Scientist: The binder covers a patch of helix, loop and strand on phosphoribosyl-AMP cyclohydrolase, mixing hydrophobic and charged side chains.

The target sequence is MSIPFPSAPADKEALENAGLFSPKFDAHGLVTAVVTDARDGELLMVAHMNAEALSLTLETGIAHYYSRSRDKIWKKGETSGNLQTVKEFRTDCDQDAVWLKVSVAGHDATCHTGRRSCFYRTVELSNGDAVTKITDDTRHFDPATTYSNT

The starting 86-residue minibinder is GHHHDDDDAEIEAALAREYFRGVDGNPSPAEVIRVLELAARFPDWYRAARYYVRRYMARNGEPPPEVQRVIERLLPEMRRRYEQQQ

Co-folded model of the target and the binder:
């Protein structure tokens, strides 16, 4: 079953105050999704959602995303068990982006690298080059709480 | 080592794998019951469990009696707990 999303009103003030969710999809049928940890607000990832992914996410409470490179719905955490259960779902003023506040199941590893967040690198200018540096904010040194033997 | 929190994480990981296998395929009555029993441990999974049952019934029609009994026992309790968290 699919949630029918109404067309966004052309009037900007009506759009900003409308009572129905009217996502404004881009030319590829996508909105941007910003995903944070409901516990502390940590930014976990940014992804894209088409209408089907939005509908599945709202209906199931489990985050689904759309991958343009793979041309398919992406069920975050399906294989790893690090599912994202949606605690709060927001949209921005012109409804072309959404904000998912999630609880991460499994080992609390949103990034495929095993890190809590996909935003595990800073970007700095060094001698005229843009370079990256891995931050100490990741969970890369605490496997005991995630991988306990049973 | 860690306690029940680690057990919950492993149980929820198993639930996730069984859930998506069943949503994408056509699970047996026993598999449906297993998914619902696992999901009932996590109040946040109420909407997902409701969707799972809807998908199962769309493919198979009326559930066998053993599945129907589990649905009638678990979904109302899961809904109540989910709504109390809202």
């Amino acid at each position: 079953m699919s949630i029918p999303f109404p067309s966004a009103p052309a009037d900007k003030e009506a759009l900003e105050n409308a009572g129905l969710f009217s996502p404004k999809f881009d030319a590829h049928g996508l909105v941007t999704a910003v995903v944070t940890d409901a516990r502390d607000g940590e930014l976990l990832m940014v992804a894209h959602m088409n209408a089907e992914a939005l509908s599945l996410t709202l209906e199931t409470g489990i985050a689904h995303y759309y991958s343009r490179s793979r041309d398919k719905i992406w069920k975050k955490g399906e294989t790893s068990g690090n599912l994202q259960t949606v605690k709060e779902f927001r949209t921005d003023c012109d409804q072309d982006a959404v904000w998912l506040k999630v609880s991460v199941a499994g080992h609390d590893a949103t990034c495929h690298t095993g890190r809590r967040s996909c935003f595990y690198r800073t970007v700095e200018l060094s001698n005229g080059d843009a370079v990256t540096k891995i931050t100490d904010d990741t969970r890369h040194f605490d496997p005991a709480t995630t991988y306990s033997n049973t | 080592g860690h306690h029940h929190d680690d057990d919950d994480a492993e149980i929820e990981a198993a639930l996730a794998r069984e859930y998506f296998r069943g949503v994408d395929g056509n699970p047996s009555p026993a598999e449906v019951i297993r998914v619902l029993e696992l999901a009932a441990r996590f109040p946040d999974w109420y909407r997902a469990a409701r969707y799972y049952v809807r998908r199962y019934m769309a493919r198979n029609g009326e559930p066998p009696p053993e599945v129907q009994r589990v649905i009638e026992r678990l979904l109302p309790e899961m809904r109540r707990r989910y709504e109390q968290q809202q």

How does it sit?

Colleague: Its first and third helices lie against the target. All structures and binding effects here are model predictions, and experiments might show something different.

Scientist: Binder F20, in the first helix, rests on target I62, K75, E78 and L83. What does F20L do?

Colleague: The mutant is predicted to bind more tightly, and becomes the parent. Leucine keeps all those contacts except I62. Binder D24 no longer sits near the like-charged target E78, and binder R50 gains a hydrogen bond. The smaller side chain may let the helices settle better.

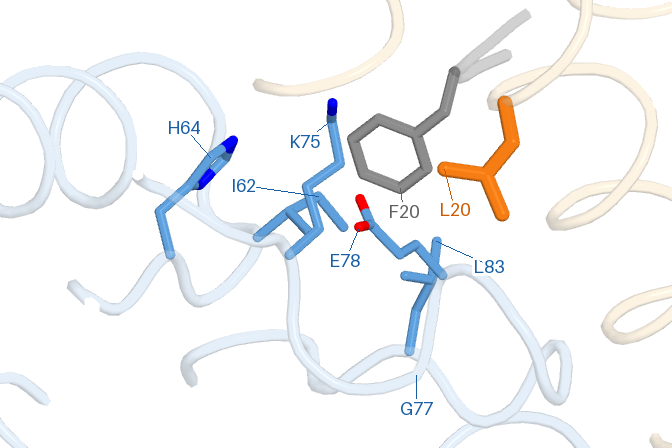
F20L near target I62, K75, E78 and L83, with the old side chain gray, the new one orange and target residues blue. In every panel, a dashed line is a polar contact in that particular model; the text counts only contacts that most of the models share.

Scientist: In the third helix, A48 touches target I62 and shares a backbone hydrogen bond with T60. What about A48Y?

Colleague: The predicted effect is strongly negative, with no reliable binding pose. Where two backbones meet so closely, a ring probably has no room.

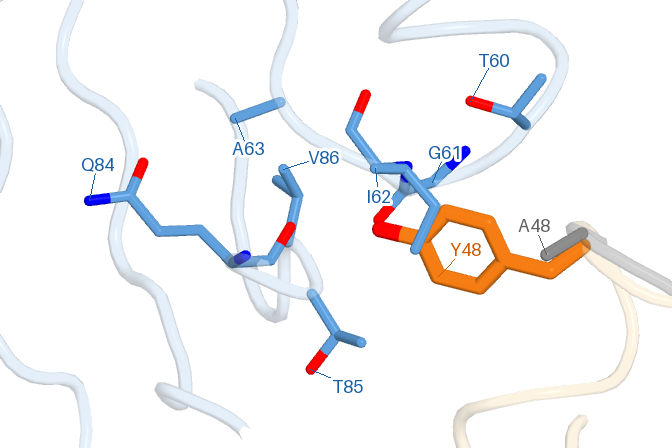
A48Y laid onto the parent's pose, near target T60, G61 and I62.

Scientist: Binder R50 hydrogen-bonds to the backbone of target E59. And R50S?

Colleague: That is predicted to be harmful. Serine makes no consistent contact, presumably being too short, and a new bond from binder R47 to the target L58 backbone doesn't compensate.

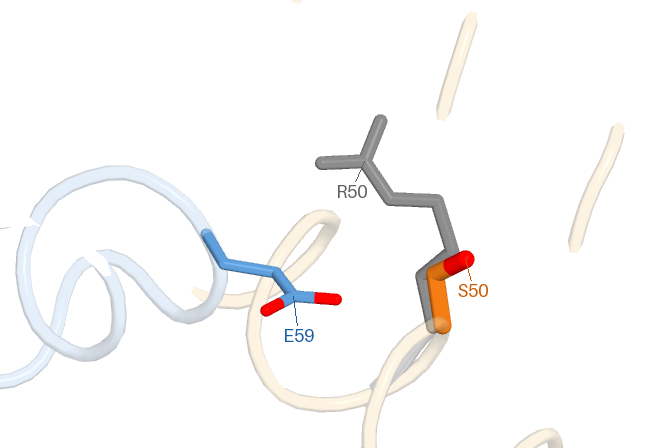
R50S beside target E59.

Scientist: Binder A16, in the first helix, sits against target L83. What happens with A16G?

Colleague: The predicted effect is large and positive, so this mutant, which retains L20, is the new parent. Glycine only grazes target G81 and L83, but binder R17 now lies against S80 and hydrogen-bonds to its backbone. Removing the methyl seems to let the helix approach this loop, outweighing the loss of binder D24's salt bridge to K75 and binder Y51's contact with L56.

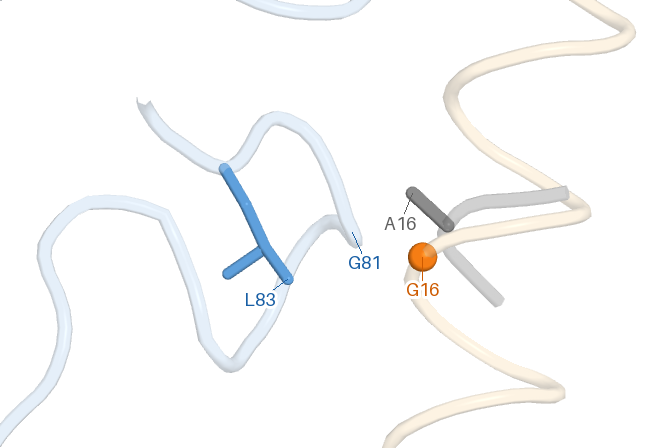
A16G beside target G81 and L83.

Scientist: Binder R54 forms a salt bridge with target E59. How does R54L fare?

Colleague: It is predicted to bind more weakly. Leucine finds no lasting contact, and it cannot pair with a carboxylate, which likely explains the loss.

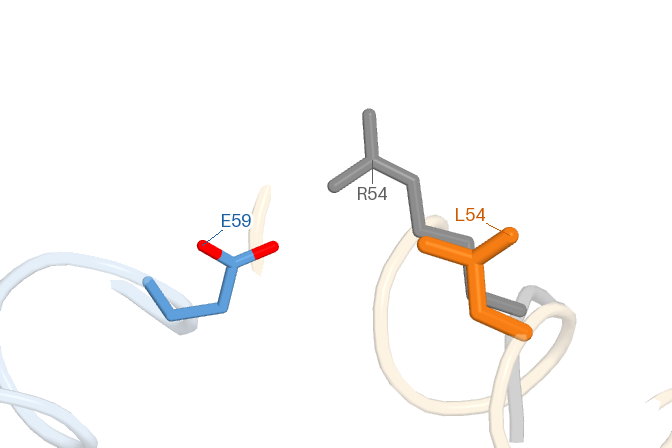
R54L beside target E59.

Scientist: In the parent, R47 leans on target T60 and hydrogen-bonds to the V86 backbone. What about R47N?

Colleague: The predicted effect is negative. Asparagine keeps T60 but loses the bond to V86, probably for lack of reach.

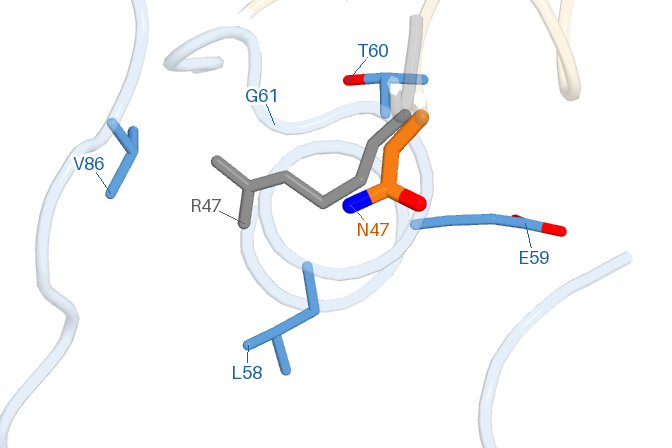
R47N near target T60 and V86.

Scientist: And R47T, at the same position?

Colleague: That is predicted to be very harmful. Threonine touches target T60 and G61 but also misses V86, and new hydrogen bonds elsewhere don't rescue it. Its branched side chain suits helices poorly, which may add to the cost.

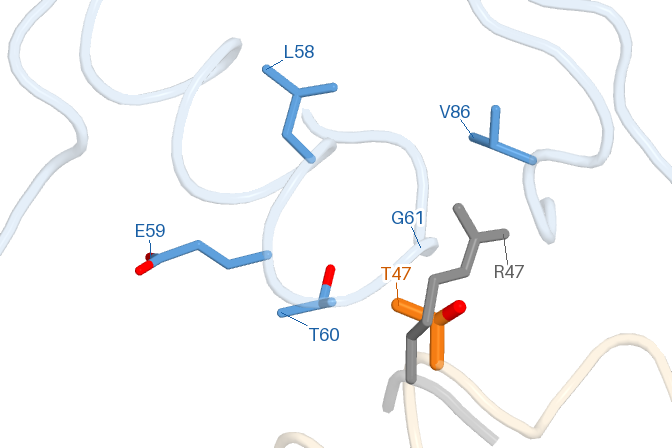
R47T near target T60, G61 and V86.

Scientist: Binder E12 lies against target A105. What does E12D do?

Colleague: The mutant is predicted to bind more weakly. Aspartate still touches A105, so the contacts offer no explanation, though its lower helix propensity might matter.

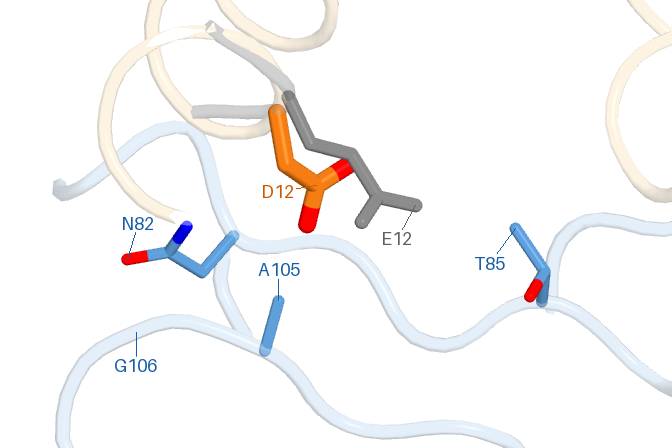
E12D near target A105 and G106.

Scientist: Binder Y51 covers target E59 and T60. How about Y51N?

Colleague: The predicted effect is strongly negative, and the binder's placement becomes uncertain. The broad ring probably supplies packing against this target helix that a small amide cannot.

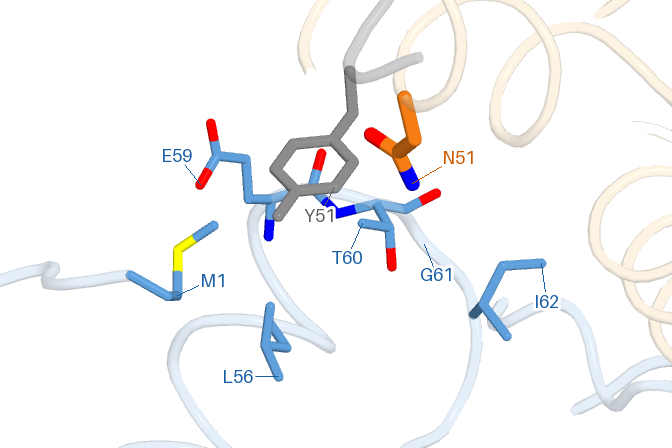
Y51N laid onto the parent's pose, near target L56, E59 and T60.

Scientist: Binder Q85, in the fourth helix, just brushes target K87. And Q85V?

Colleague: It is predicted to be harmless, with no real gain, so the parent stays. Valine has no regular partner, suggesting that the original contact matters little.

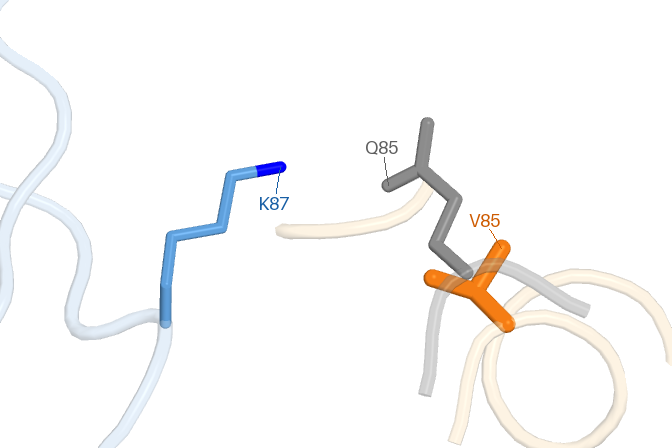
Q85V beside target K87.

Scientist: Binder G16 grazes target G81 and L83. What happens with G16K?

Colleague: The mutant is predicted to bind much more weakly. Lysine touches target G81 and hydrogen-bonds to N82 and the L83 backbone, but binder R17 loses S80 and binder E12 loses A105. The side chain seems to prop the helix away, despite its own new bonds.

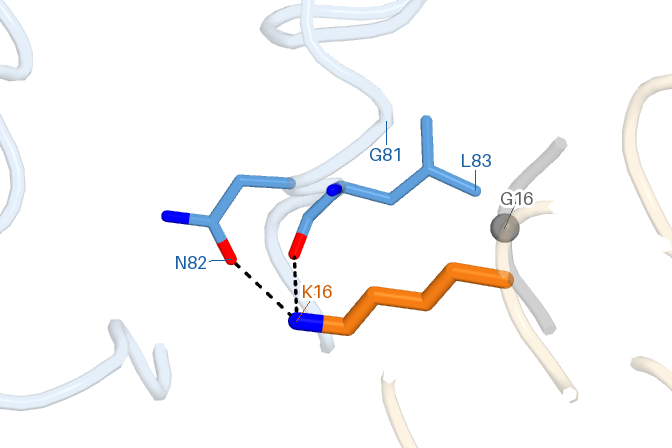
G16K near target G81, N82 and L83.

Scientist: Binder L20 rests on target K75, E78 and L83. What about L20Y?

Colleague: The predicted effect is negative. Tyrosine keeps those contacts and adds a hydrogen bond to target H64. Binder D24 regains its salt bridge with K75 but again approaches E78, as it does with phenylalanine here. Either ring may impose a less favorable fit.

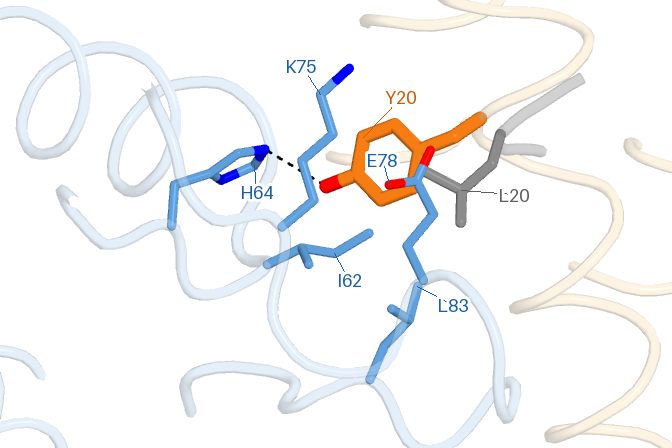
L20Y near target H64, K75, E78 and L83.

Scientist: Binder A13 lightly touches target S80, G81 and N82. What does A13G do?

Colleague: Predicted binding is essentially unchanged, and the parent is kept. Glycine makes the same faint contacts, so this methyl apparently neither helps nor obstructs.

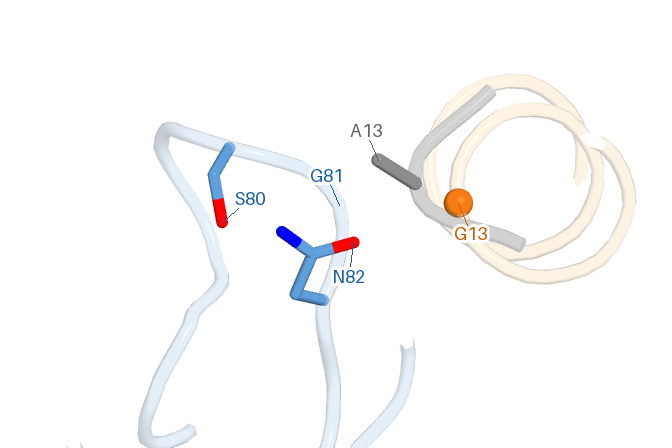
A13G near target S80, G81 and N82.

Scientist: With G16 in place, binder A48 still touches target I62 and bonds to the T60 backbone. How does A48Y fare in this parent?

Colleague: It is again predicted to be very harmful, with no dependable pose. The change in the first helix apparently opens no space here.

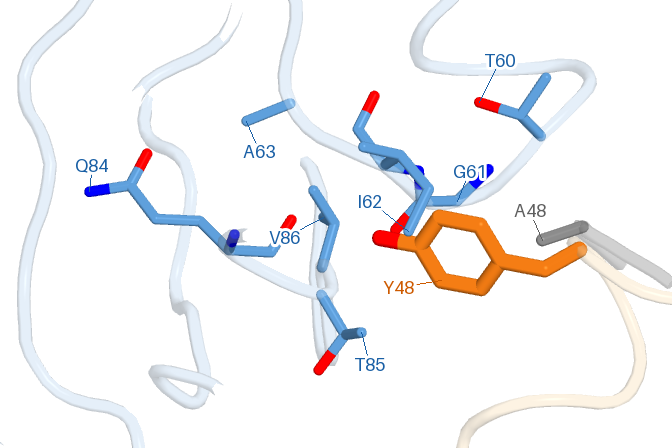
A48Y laid onto the parent's pose, near target T60, I62 and V86.

Scientist: Binder Y19 makes only slight contact with target T60 in the parent. And Y19R?

Colleague: The predicted effect is large and negative, leaving no trustworthy pose. So faint a contact doesn't explain that. The ring might support the binder's own helix packing, or a charge may be unwelcome there.

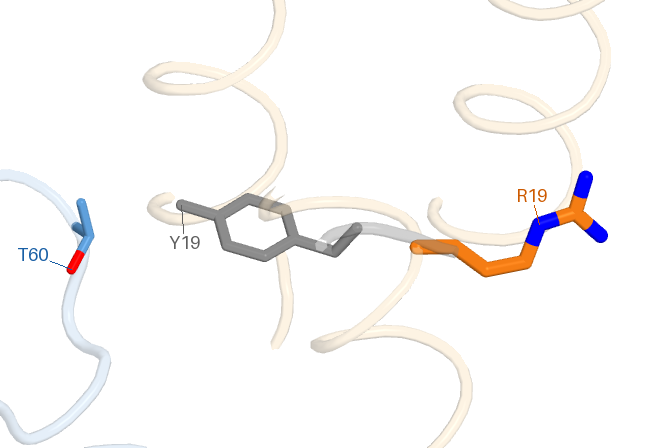
Y19R laid onto the parent's pose, near target T60.

Scientist: Back at binder G16, skimming target G81 and L83, what about G16D?

Colleague: Much weaker binding is predicted. Aspartate presses on both and hydrogen-bonds to the L83 backbone, while binder R17 loses S80. Alanine, lysine and aspartate all trail glycine, which points to space rather than charge.

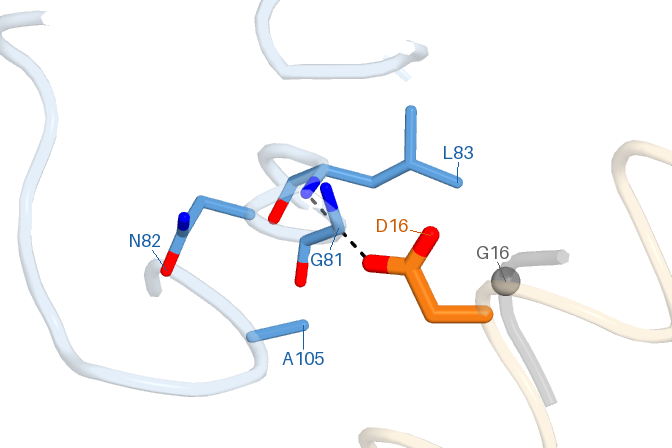
G16D near target G81, N82 and L83.

Scientist: Binder R47 touches target T60 and bonds to the V86 backbone. What does R47K do?

Colleague: That replacement is predicted to be harmful. Lysine keeps the charge and the T60 contact, yet loses V86 just as asparagine and threonine do. Arginine's reach and guanidinium group seem to be what count.

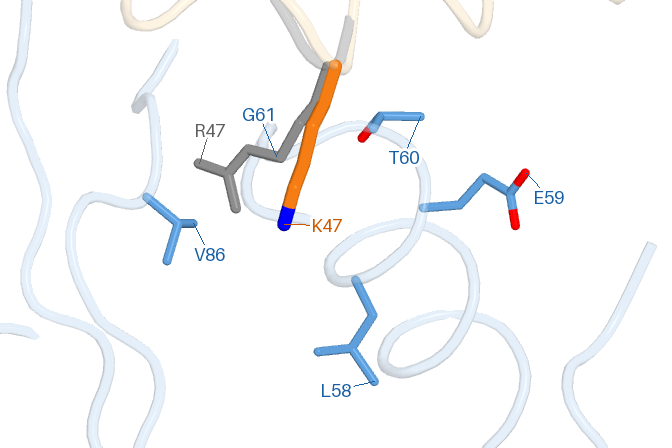
R47K near target T60 and V86.

Scientist: Binder W45, in the third helix, lies on target I62 and T85. How about W45F?

Colleague: It is predicted to bind more weakly. Phenylalanine keeps both and adds target L83 and A105, but the binder shifts position. The larger indole may hold a better orientation.

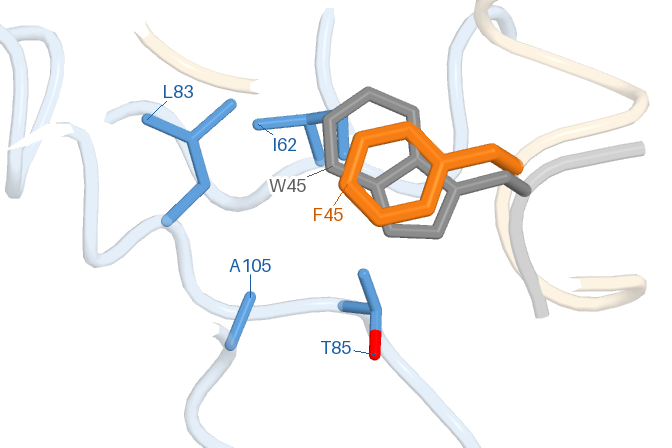
W45F near target I62, L83, T85 and A105.

Scientist: Which design is best overall?

Colleague: The one carrying F20L and A16G. It has a confidently modelled interface and is predicted to bind much more tightly than the start.

Its sequence is GHHHDDDDAEIEAALGREYLRGVDGNPSPAEVIRVLELAARFPDWYRAARYYVRRYMARNGEPPPEVQRVIERLLPEMRRRYEQQQ

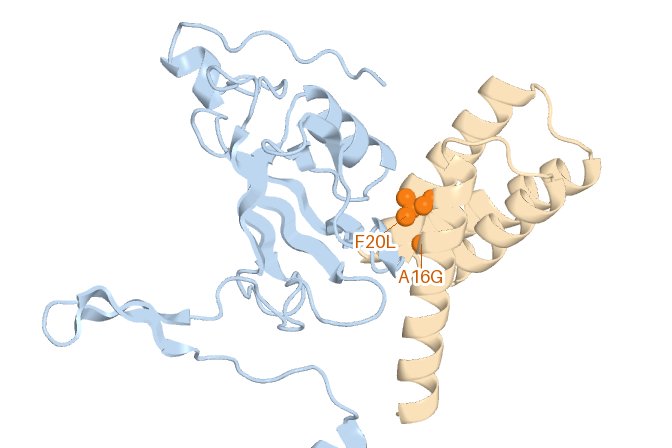
The final complex, with the target pale blue, the binder pale orange and the side chains that differ from the start as orange spheres.

Scientist: So what does this target want from a binder?

Colleague: On the binder's first helix, the predictions favor glycine at 16, apparently letting R17 reach target S80. They prefer leucine to an aromatic at 20, against target K75, E78 and L83, along with glutamate at 12 and tyrosine at 19.

On the third helix, they favor a small A48 where the backbone meets target T60, with the large rings of W45 on target I62 and T85 and Y51 on target E59 and T60. Arginine is preferred at 47 for the target V86 backbone and at 54 for the E59 carboxylate. It also beats serine at 50, although R50 is not among the final design's main contacts. Binder D44 pairs with target K87, but no replacement tests it.

Binder positions 13 and 85 tolerate the changes tried. The predictions argue against adding bulk at 16 or 48, shrinking the third helix's rings or arginines, and accepting extra contacts at the expense of a close overall fit.